# Design review: a minibinder against the PilZ domain-containing protein from Leptospira

The target is the PilZ domain-containing protein from Leptospira.

Target sequence: MADSKQSIFSDSYSKYGGAKQKRKDARVKLDVPCTVELVKTKTGPVTGHLSDLGTGGLAFQTTAIFYEGDHVKIQFSLNQNPLEIMGTVHRTAGKTTSVIFKPLAASEHQIVQEFIHKHYFDPKLKK

Starting binder sequence: NEEEEVEYEDMSEEDQTEFTIDFYLNSYNVFAEALKKGKVKDPKRIKRHMATLERRMIILKKILKKLQQ

Folding the sequences together gives this model.
């Protein structure tokens, strides 16, 4: 595999628009309770469970119905760190709703990034 | 069969290592951009974390090099 160009800047964010977008976002599988609320209508929160989580998005399962383009607020805890994340529903399939985050604040990004690191990658590094 | 639904655990060790490097690099760049724009409450903490990410990537690049031999 040749390094054809600037691997530092290259295409982490420019590849979205095709079928490969989920592959670039490290996702951990989990089963964490969450609440989800439509921002626009404020109809009240519904309960669900996260099924996967990355720094750019998540999926959750619920019996409530969401539609592509819905703006949602999602609340859950990672290792006793409460998070409240805004996003847009990207896809629904069966009970699963996928959400793309609005850009996380650096502190939120760090919490999610370290959770994924600890959960999936830490054994390789031993540091 | 879908082309993009390979779980991390089902990837080869080489692919896992590349994926993990890309994961850290992406976060490093997010933090660098946030610092550049002054959107960081505690810059010293974020810079320290970025150094940690860089150290992790150095280790993984050595592992990747061995896997590609």
């Amino acid at each position: 595999m040749a390094d054809s160009k600037q691997s530092i800047f290259s295409d982490s964010y420019s590849k979205y628009g095709g079928a490969k977008q989920k592959r670039k976002d490290a996702r951990v599988k989990l089963d964490v309770p969450c609440t989800v609320e439509l921002v626009k209508t404020k109809t009240g929160p519904v309960t669900g469970h996260l099924s996967d989580l990355g720094t750019g998005g998540l999926a959750f399962q619920t019996t409530a119905i969401f539609y592509e383009g819905d703006h949602v607020k999602i609340q859950f805890s990672l290792n006793q760190n409460p998070l409240e994340i805004m996003g847009t529903v990207h896809r629904t399939a069966g009970k699963t709703t996928s959400v793309i985050f609005k850009p996380l604040a650096a502190s939120e990004h760090q919490i999610v990034q370290e959770f994924i690191h600890k959960h999936y990658f830490d054994p390789k590094l031993k540091k | 069969n879908e082309e993009e639904e390979v779980e991390y655990e089902d990837m080869s060790e080489e692919d896992q290592t590349e994926f993990t490097i890309d994961f850290y690099l992406n976060s490093y760049n997010v933090f660098a951009e946030a610092l550049k724009k002054g959107k960081v409450k505690d810059p010293k903490r974020i810079k320290r974390h970025m150094a940690t990410l860089e150290r992790r990537m150095i280790i993984l690049k050595k592992i990747l090099k061995k896997l590609q031999q």

The structures and the binding effects below are all computed, not measured: each verdict rests on how a structure prediction model judged the interface.

**Trial 1.** The L25F change is predicted to be neutral for binding. Leu25 sits on the binder's first helix, where it made only light contact with the target's Ile8. The phenylalanine rested against the target's Tyr13 instead, and the binder's modelled position shifted. One plausible reading is that the new aromatic contact was offset by what moved elsewhere. The edit was not carried forward, so the starting binder remained the working design.

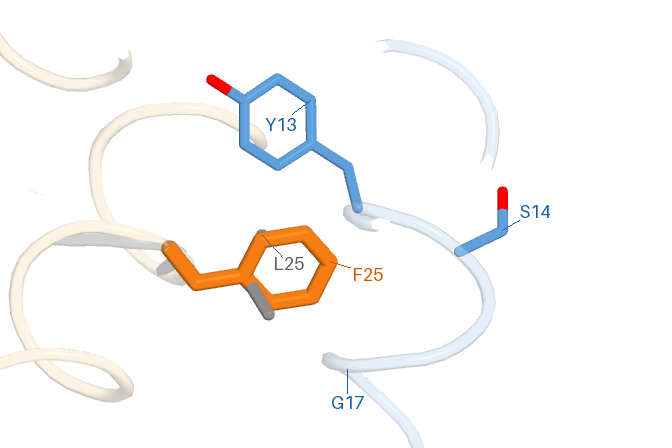
L25F in close-up with target residues Tyr13, Ser14 and Gly17; the old side chain is gray, the new one orange and the target's residues blue. The close-ups each come from a single predicted structure, whose polar contacts are dashed; the text counts only contacts that most of the models share.

**Trial 2.** T20G probably improves binding, by the model's estimate, and it was carried forward. Thr20, on the first helix, had lain against the target's Phe121; the glycine, with no side chain, only grazed it. The binder shifted in its modelled pose, and two contacts appeared elsewhere: the binder's Phe19 against the target's Asp25, and Leu60 against Lys124. The smaller residue may have allowed a closer fit around it, since what was lost at position 20 itself cannot account for a gain.

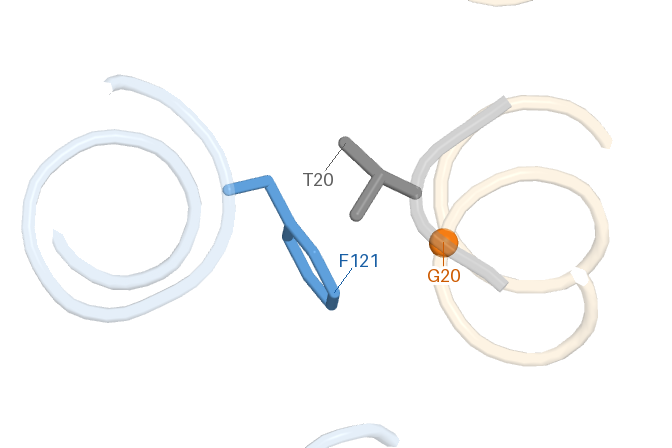
T20G in close-up with target residue Phe121.

**Trial 3.** Evaluated R56I. This binder is predicted to bind far more weakly than the working design, which stayed as it was. Arg56, on the second helix, formed a salt bridge with the target's Glu114, hydrogen-bonded to His117, and lay against His117 and Leu125. With isoleucine there, the model found no reliable placement for the binder. Isoleucine has neither charge nor hydrogen-bonding groups in its side chain, so the likely cost was leaving Glu114 and His117 without their polar partner.

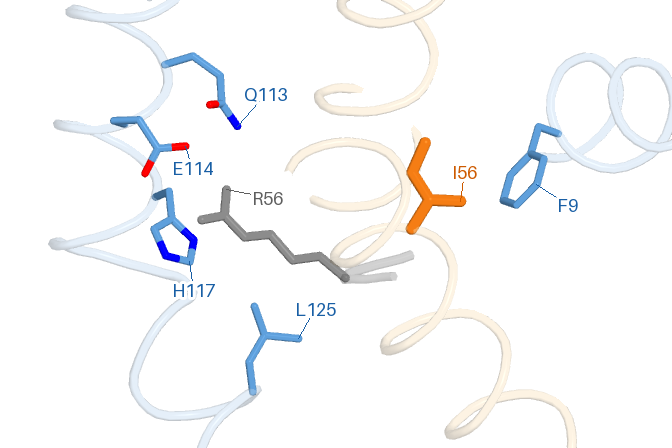
R56I laid onto the earlier design's pose, with target residues Phe9, Gln113, Glu114, His117 and Leu125.

**Trial 4.** Binding verdict, E18P in the binder: predicted to be much worsened. Glu18 is on the first helix and touched the target's Tyr16 and Gln21 only lightly. The proline variant gave no dependable docked structure, so its own contacts are unknown. Proline fits poorly within a helix, because its ring removes a backbone hydrogen-bonding group, and it also discards glutamate's charge. Damage to the helix is therefore a reasonable suspicion, more so than loss of such slight contacts. The edit was dropped.

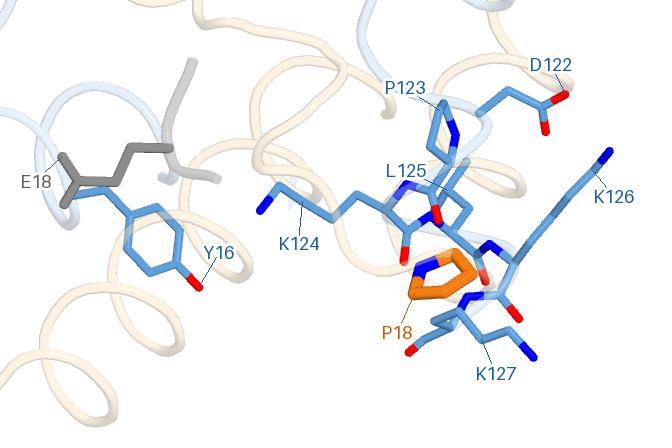
E18P laid onto the earlier design's pose, with target residues Tyr16, Asp122, Pro123, Lys124, Leu125, Lys126 and Lys127.

**Trial 5.** The F23T change is predicted to hurt binding badly. Phe23, on the first helix, was in contact with five target residues: Ala26, Gln113, Ile116, His117 and Phe121. Threonine is much smaller and partly polar, and with it the model could no longer place the binder with any assurance. The probable reason is that threonine cannot fill the space the aromatic ring occupied in this largely greasy patch. Phe23 was kept.

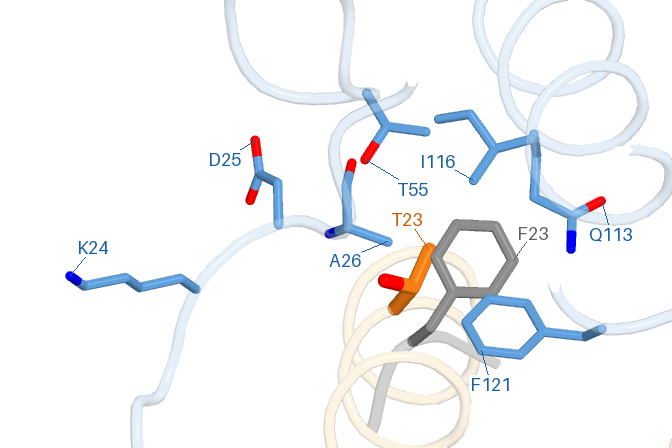
F23T laid onto the earlier design's pose, with target residues Lys24, Asp25, Ala26, Thr55, Gln113, Ile116 and Phe121.

**Trial 6.** F23N probably impairs binding, and the predicted loss is again large. The starting point was the same phenylalanine, set against the target's Ala26, Gln113, Ile116, His117 and Phe121. Asparagine is small and fully polar in its side chain, and no trustworthy pose came out of the calculation. An amide offers little to Ala26, Ile116 and Phe121, which likely explains much of the drop. The working design did not change.

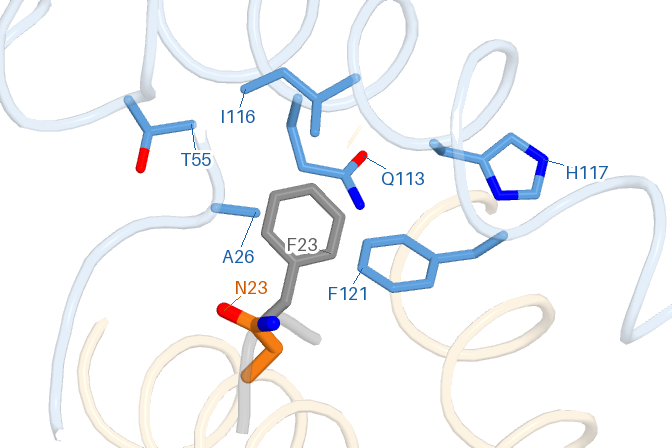
F23N laid onto the earlier design's pose, with target residues Ala26, Thr55, Gln113, Ile116, His117 and Phe121.

**Trial 7.** Evaluated F23M. This binder is predicted to bind far more weakly than the working design, so the edit was not kept. Methionine is a closer stand-in for Phe23 than threonine or asparagine, being nonpolar and fairly large, yet the model still failed to settle on a placement. Because a greasy side chain was not enough, the flat aromatic ring itself seems to matter against Ala26, Gln113, Ile116, His117 and Phe121.

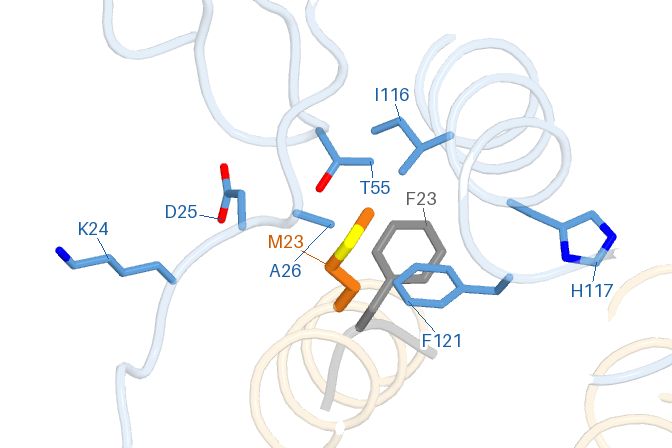
F23M laid onto the earlier design's pose, with target residues Lys24, Asp25, Ala26, Thr55, Ile116, His117 and Phe121.

**Trial 8.** Binding verdict, M57L in the binder: predicted to be worsened, by a plain but not drastic margin. Met57, on the second helix, lay against the target's Phe9. Leucine is also nonpolar but shorter, and it held no lasting contact with the target. Away from the edit, the binder's Phe19 lost its contact with Asp25. Reduced reach toward Phe9 is the simplest explanation. Methionine stayed in the working design.

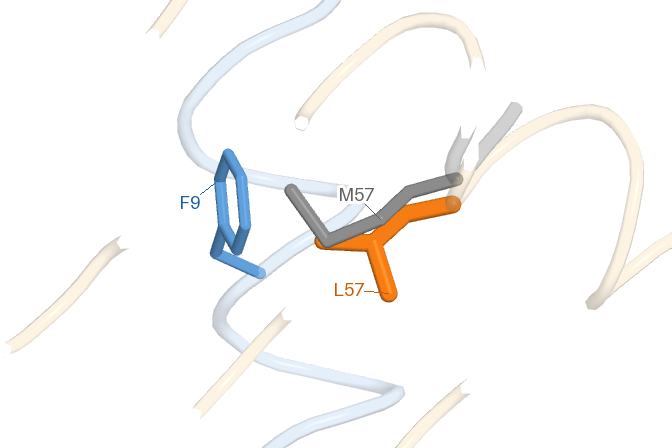
M57L in close-up with target residue Phe9.

**Trial 9.** The E18D change is predicted to hurt binding severely. This was a gentle substitution on paper: aspartate keeps glutamate's negative charge and is only one carbon shorter. Even so, the model lost its grip on where the binder sits. Glu18 had made just slight contact with the target's Tyr16 and Gln21, so the listed contacts do not explain a loss of this size. Side-chain length may matter here, but that is a tentative reading. Glu18 was retained.

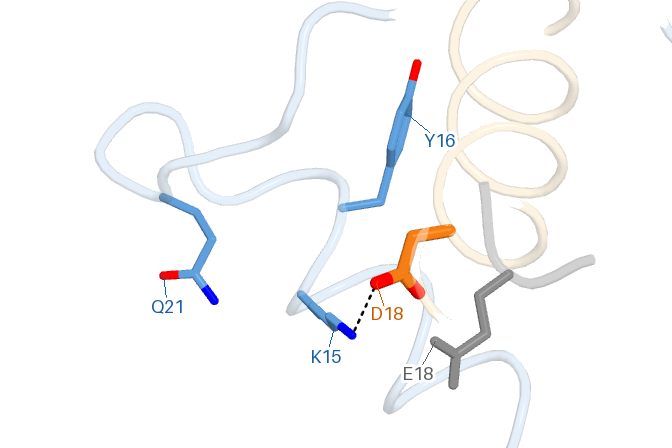
E18D in close-up with target residues Lys15, Tyr16 and Gln21.

**Trial 10.** S27Y probably impairs binding, according to the prediction, though less drastically than the edits that left no clear pose. Ser27, on the first helix, hydrogen-bonded to the target's His109. The tyrosine traded that bond for broader contact with Thr55, His109 and Gln113, and the binder shifted. Leu53 of the binder gained Gln113, while Phe19 lost Asp25 and Phe23 lost His117. The bulky ring probably forced these adjustments, and more contact at position 27 did not repay them. The serine remained.

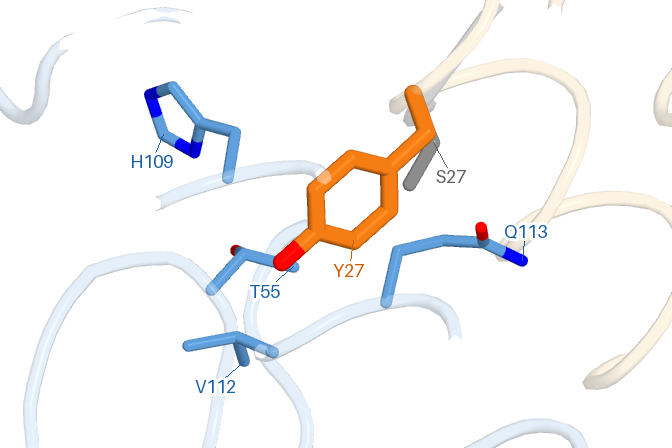
S27Y in close-up with target residues Thr55, His109, Val112 and Gln113.

**Trial 11.** Evaluated D22T. This binder is predicted to bind far more weakly than the working design, and the edit was set aside. Asp22 is on the first helix and brushed the target's Tyr13 and Gln21. Threonine is similar in size but uncharged, and with it no believable pose emerged. Losing the negative charge may be part of the problem, but contacts this faint do not account for so large an effect.

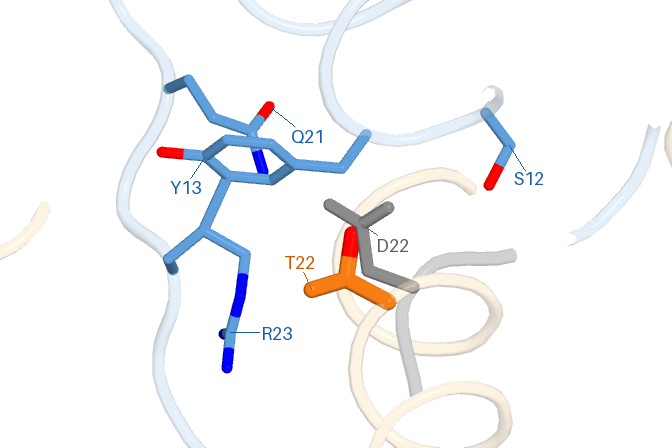
D22T laid onto the earlier design's pose, with target residues Ser12, Tyr13, Gln21 and Arg23.

**Trial 12.** Binding verdict, E18I in the binder: predicted to be much worsened. Isoleucine replaced the glutamate that lightly met the target's Tyr16 and Gln21, removing the charge and putting a branched, greasy side chain in its place. Once more the model gave no firm answer on how the binder docks. Proline, aspartate and isoleucine had now all failed here, which suggests that this position needs both glutamate's charge and its length. The working design kept Glu18.

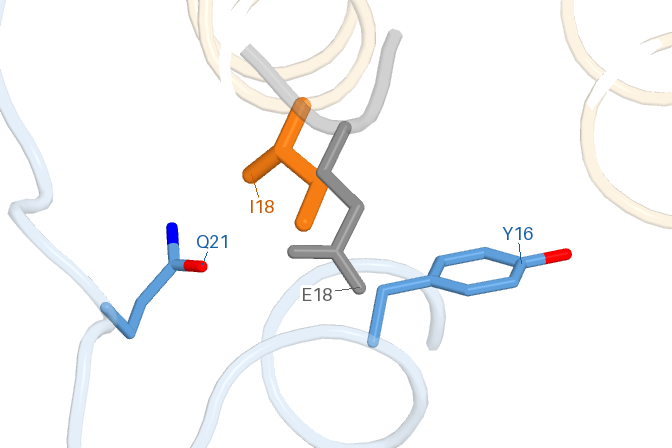
E18I laid onto the earlier design's pose, with target residues Tyr16 and Gln21.

**Trial 13.** The Q16M change is predicted to hurt binding heavily. Gln16 lies on the first helix, with faint contacts to the target's Phe121 and Lys124. Methionine is about as long but cannot hydrogen-bond as glutamine's amide does, and the predicted complex lost its definition. A polar side chain may suit the neighborhood of Lys124 better, although the weak contacts seen beforehand leave most of the loss unexplained. The edit was rejected.

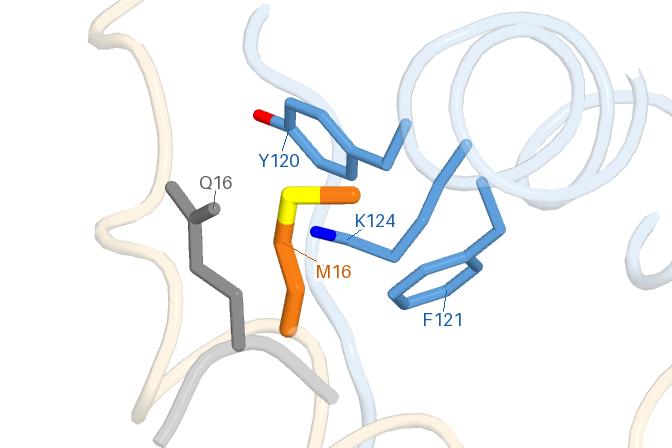
Q16M laid onto the earlier design's pose, with target residues Tyr120, Phe121 and Lys124.

**Trial 14.** E3F probably makes no difference to binding, on the model's evidence. Glu3 sits in the loop before the first helix and only skimmed the target's Lys24. The phenylalanine settled against Arg23 instead, while the binder's Glu13 lost its salt bridge with Lys124. A new contact for the ring and a lost ionic one elsewhere may have roughly cancelled. The working design went on with Glu3.

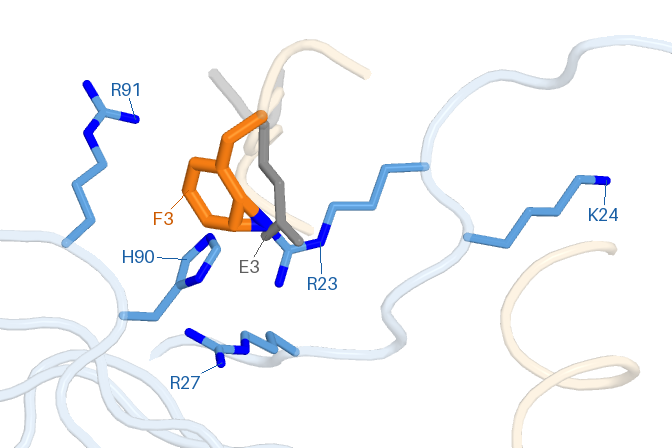
E3F in close-up with target residues Arg23, Lys24, Arg27, His90 and Arg91.

**Trial 15.** Evaluated S27P. This binder is predicted to bind far more weakly than the working design, which was left unchanged. Ser27 was the residue hydrogen-bonded to the target's His109. Proline's side chain cannot make such a bond, and proline is also a poor fit inside a helix; the model could not position this variant convincingly. Either fault could be to blame, and the trial does not separate them.

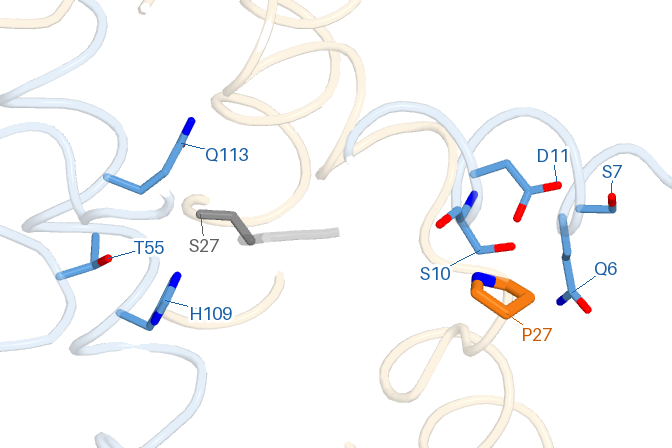
S27P laid onto the earlier design's pose, with target residues Gln6, Ser7, Ser10, Asp11, Thr55, His109 and Gln113.

**Trial 16.** Binding verdict, E2N in the binder: predicted to be improved, and the edit was carried forward. Glu2 is in the loop near the start of the chain and had no lasting contact with the target; nor did the asparagine. The other recorded changes were losses: Glu13's salt bridge with Lys124 and Phe19's contact with Asp25. Nothing in the contacts explains the gain, so it is best taken as an observation without a cause.

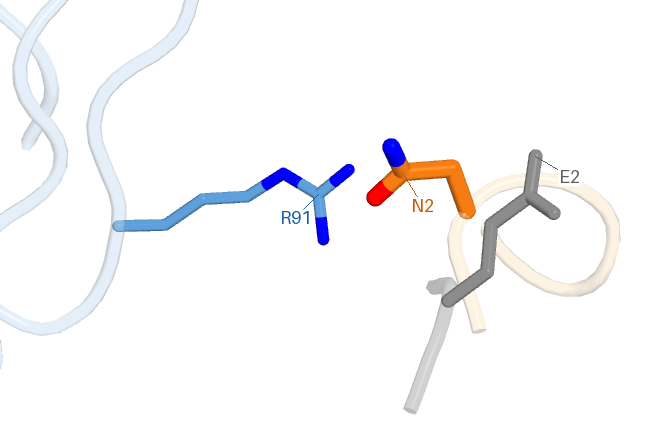
E2N in close-up with target residue Arg91.

**Trial 17.** The F19M change is predicted to help binding, and it joined the working design. Phe19, on the first helix, lay against the target's Ala26 and Phe121. The methionine kept both contacts, while Ile46 on the second helix lost its contact with Ala106. Methionine is nonpolar and more flexible than phenylalanine, so it may simply fit this spot more easily, but the contacts alone do not show why it did better.

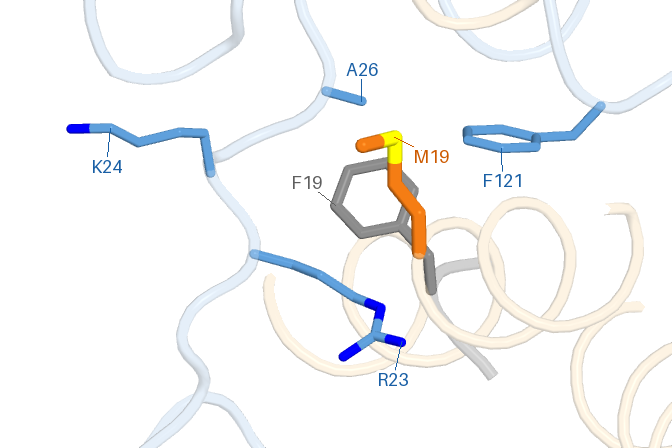
F19M in close-up with target residues Arg23, Lys24, Ala26 and Phe121.

**Trial 18.** V30T probably impairs binding, and the predicted loss is large. Val30, on the first helix, rested against the target's His109. Threonine has nearly the same shape but exchanges a methyl group for a hydroxyl, and the model no longer produced a pose worth trusting. Since size barely changed, the added polarity is the likelier culprit. The edit was not kept.

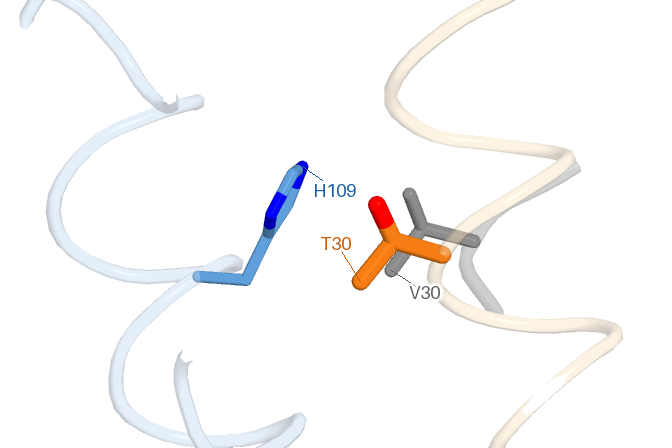
V30T laid onto the earlier design's pose, with target residue His109.

The best design overall was the one from Trial 17, which carries T20G, E2N and F19M. It is predicted to bind far better than the starting binder.

Final binder sequence: NNEEEVEYEDMSEEDQTEMGIDFYLNSYNVFAEALKKGKVKDPKRIKRHMATLERRMIILKKILKKLQQ

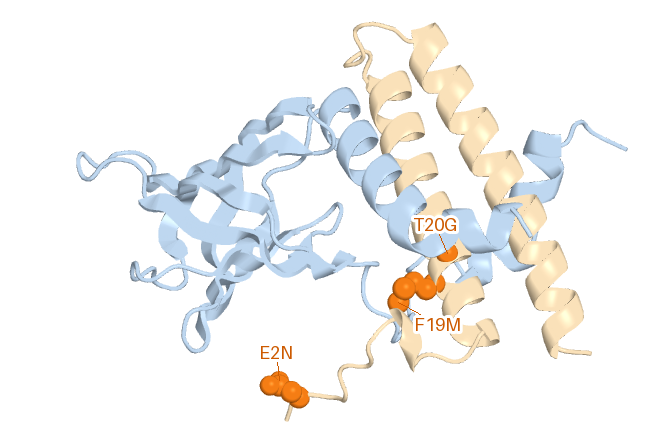
The whole final complex, with the target pale blue, the binder pale orange, and the side chains that differ from the start shown as orange spheres.

**What this target wants from a binder.** The predictions favor a first helix with an aromatic residue at its center. Phe23 meets the target's Ala26, Gln113, Ile116, His117 and Phe121, and threonine, asparagine and methionine all failed in its place. Position 19 is more forgiving: methionine did better than phenylalanine against Ala26 and Phe121. Position 20 favors glycine over threonine. Near His109, the predictions favor a small polar serine at position 27 and a nonpolar valine at 30.

Charge matters too. On the second helix, Arg56 pairs with the target's Glu114 and His117, and isoleucine could not replace it. Glu18 tolerated no substitute tried, and in the final model it forms a salt bridge with Arg23. Gln16 hydrogen-bonds to Lys124 there, which fits the failure of methionine. Asp22 is also best left alone, though its contacts do not say why. Met57 is favored over leucine.

Tyr8, Tyr24 and His49 also make contacts in the final model, but no edit tested them. Positions 3 and 25 accepted phenylalanine without gain. The benefit of asparagine at position 2 is unexplained and should not be turned into a rule. The predictions advise against proline within the first helix, polar replacements for its buried greasy residues, and bulk at position 27.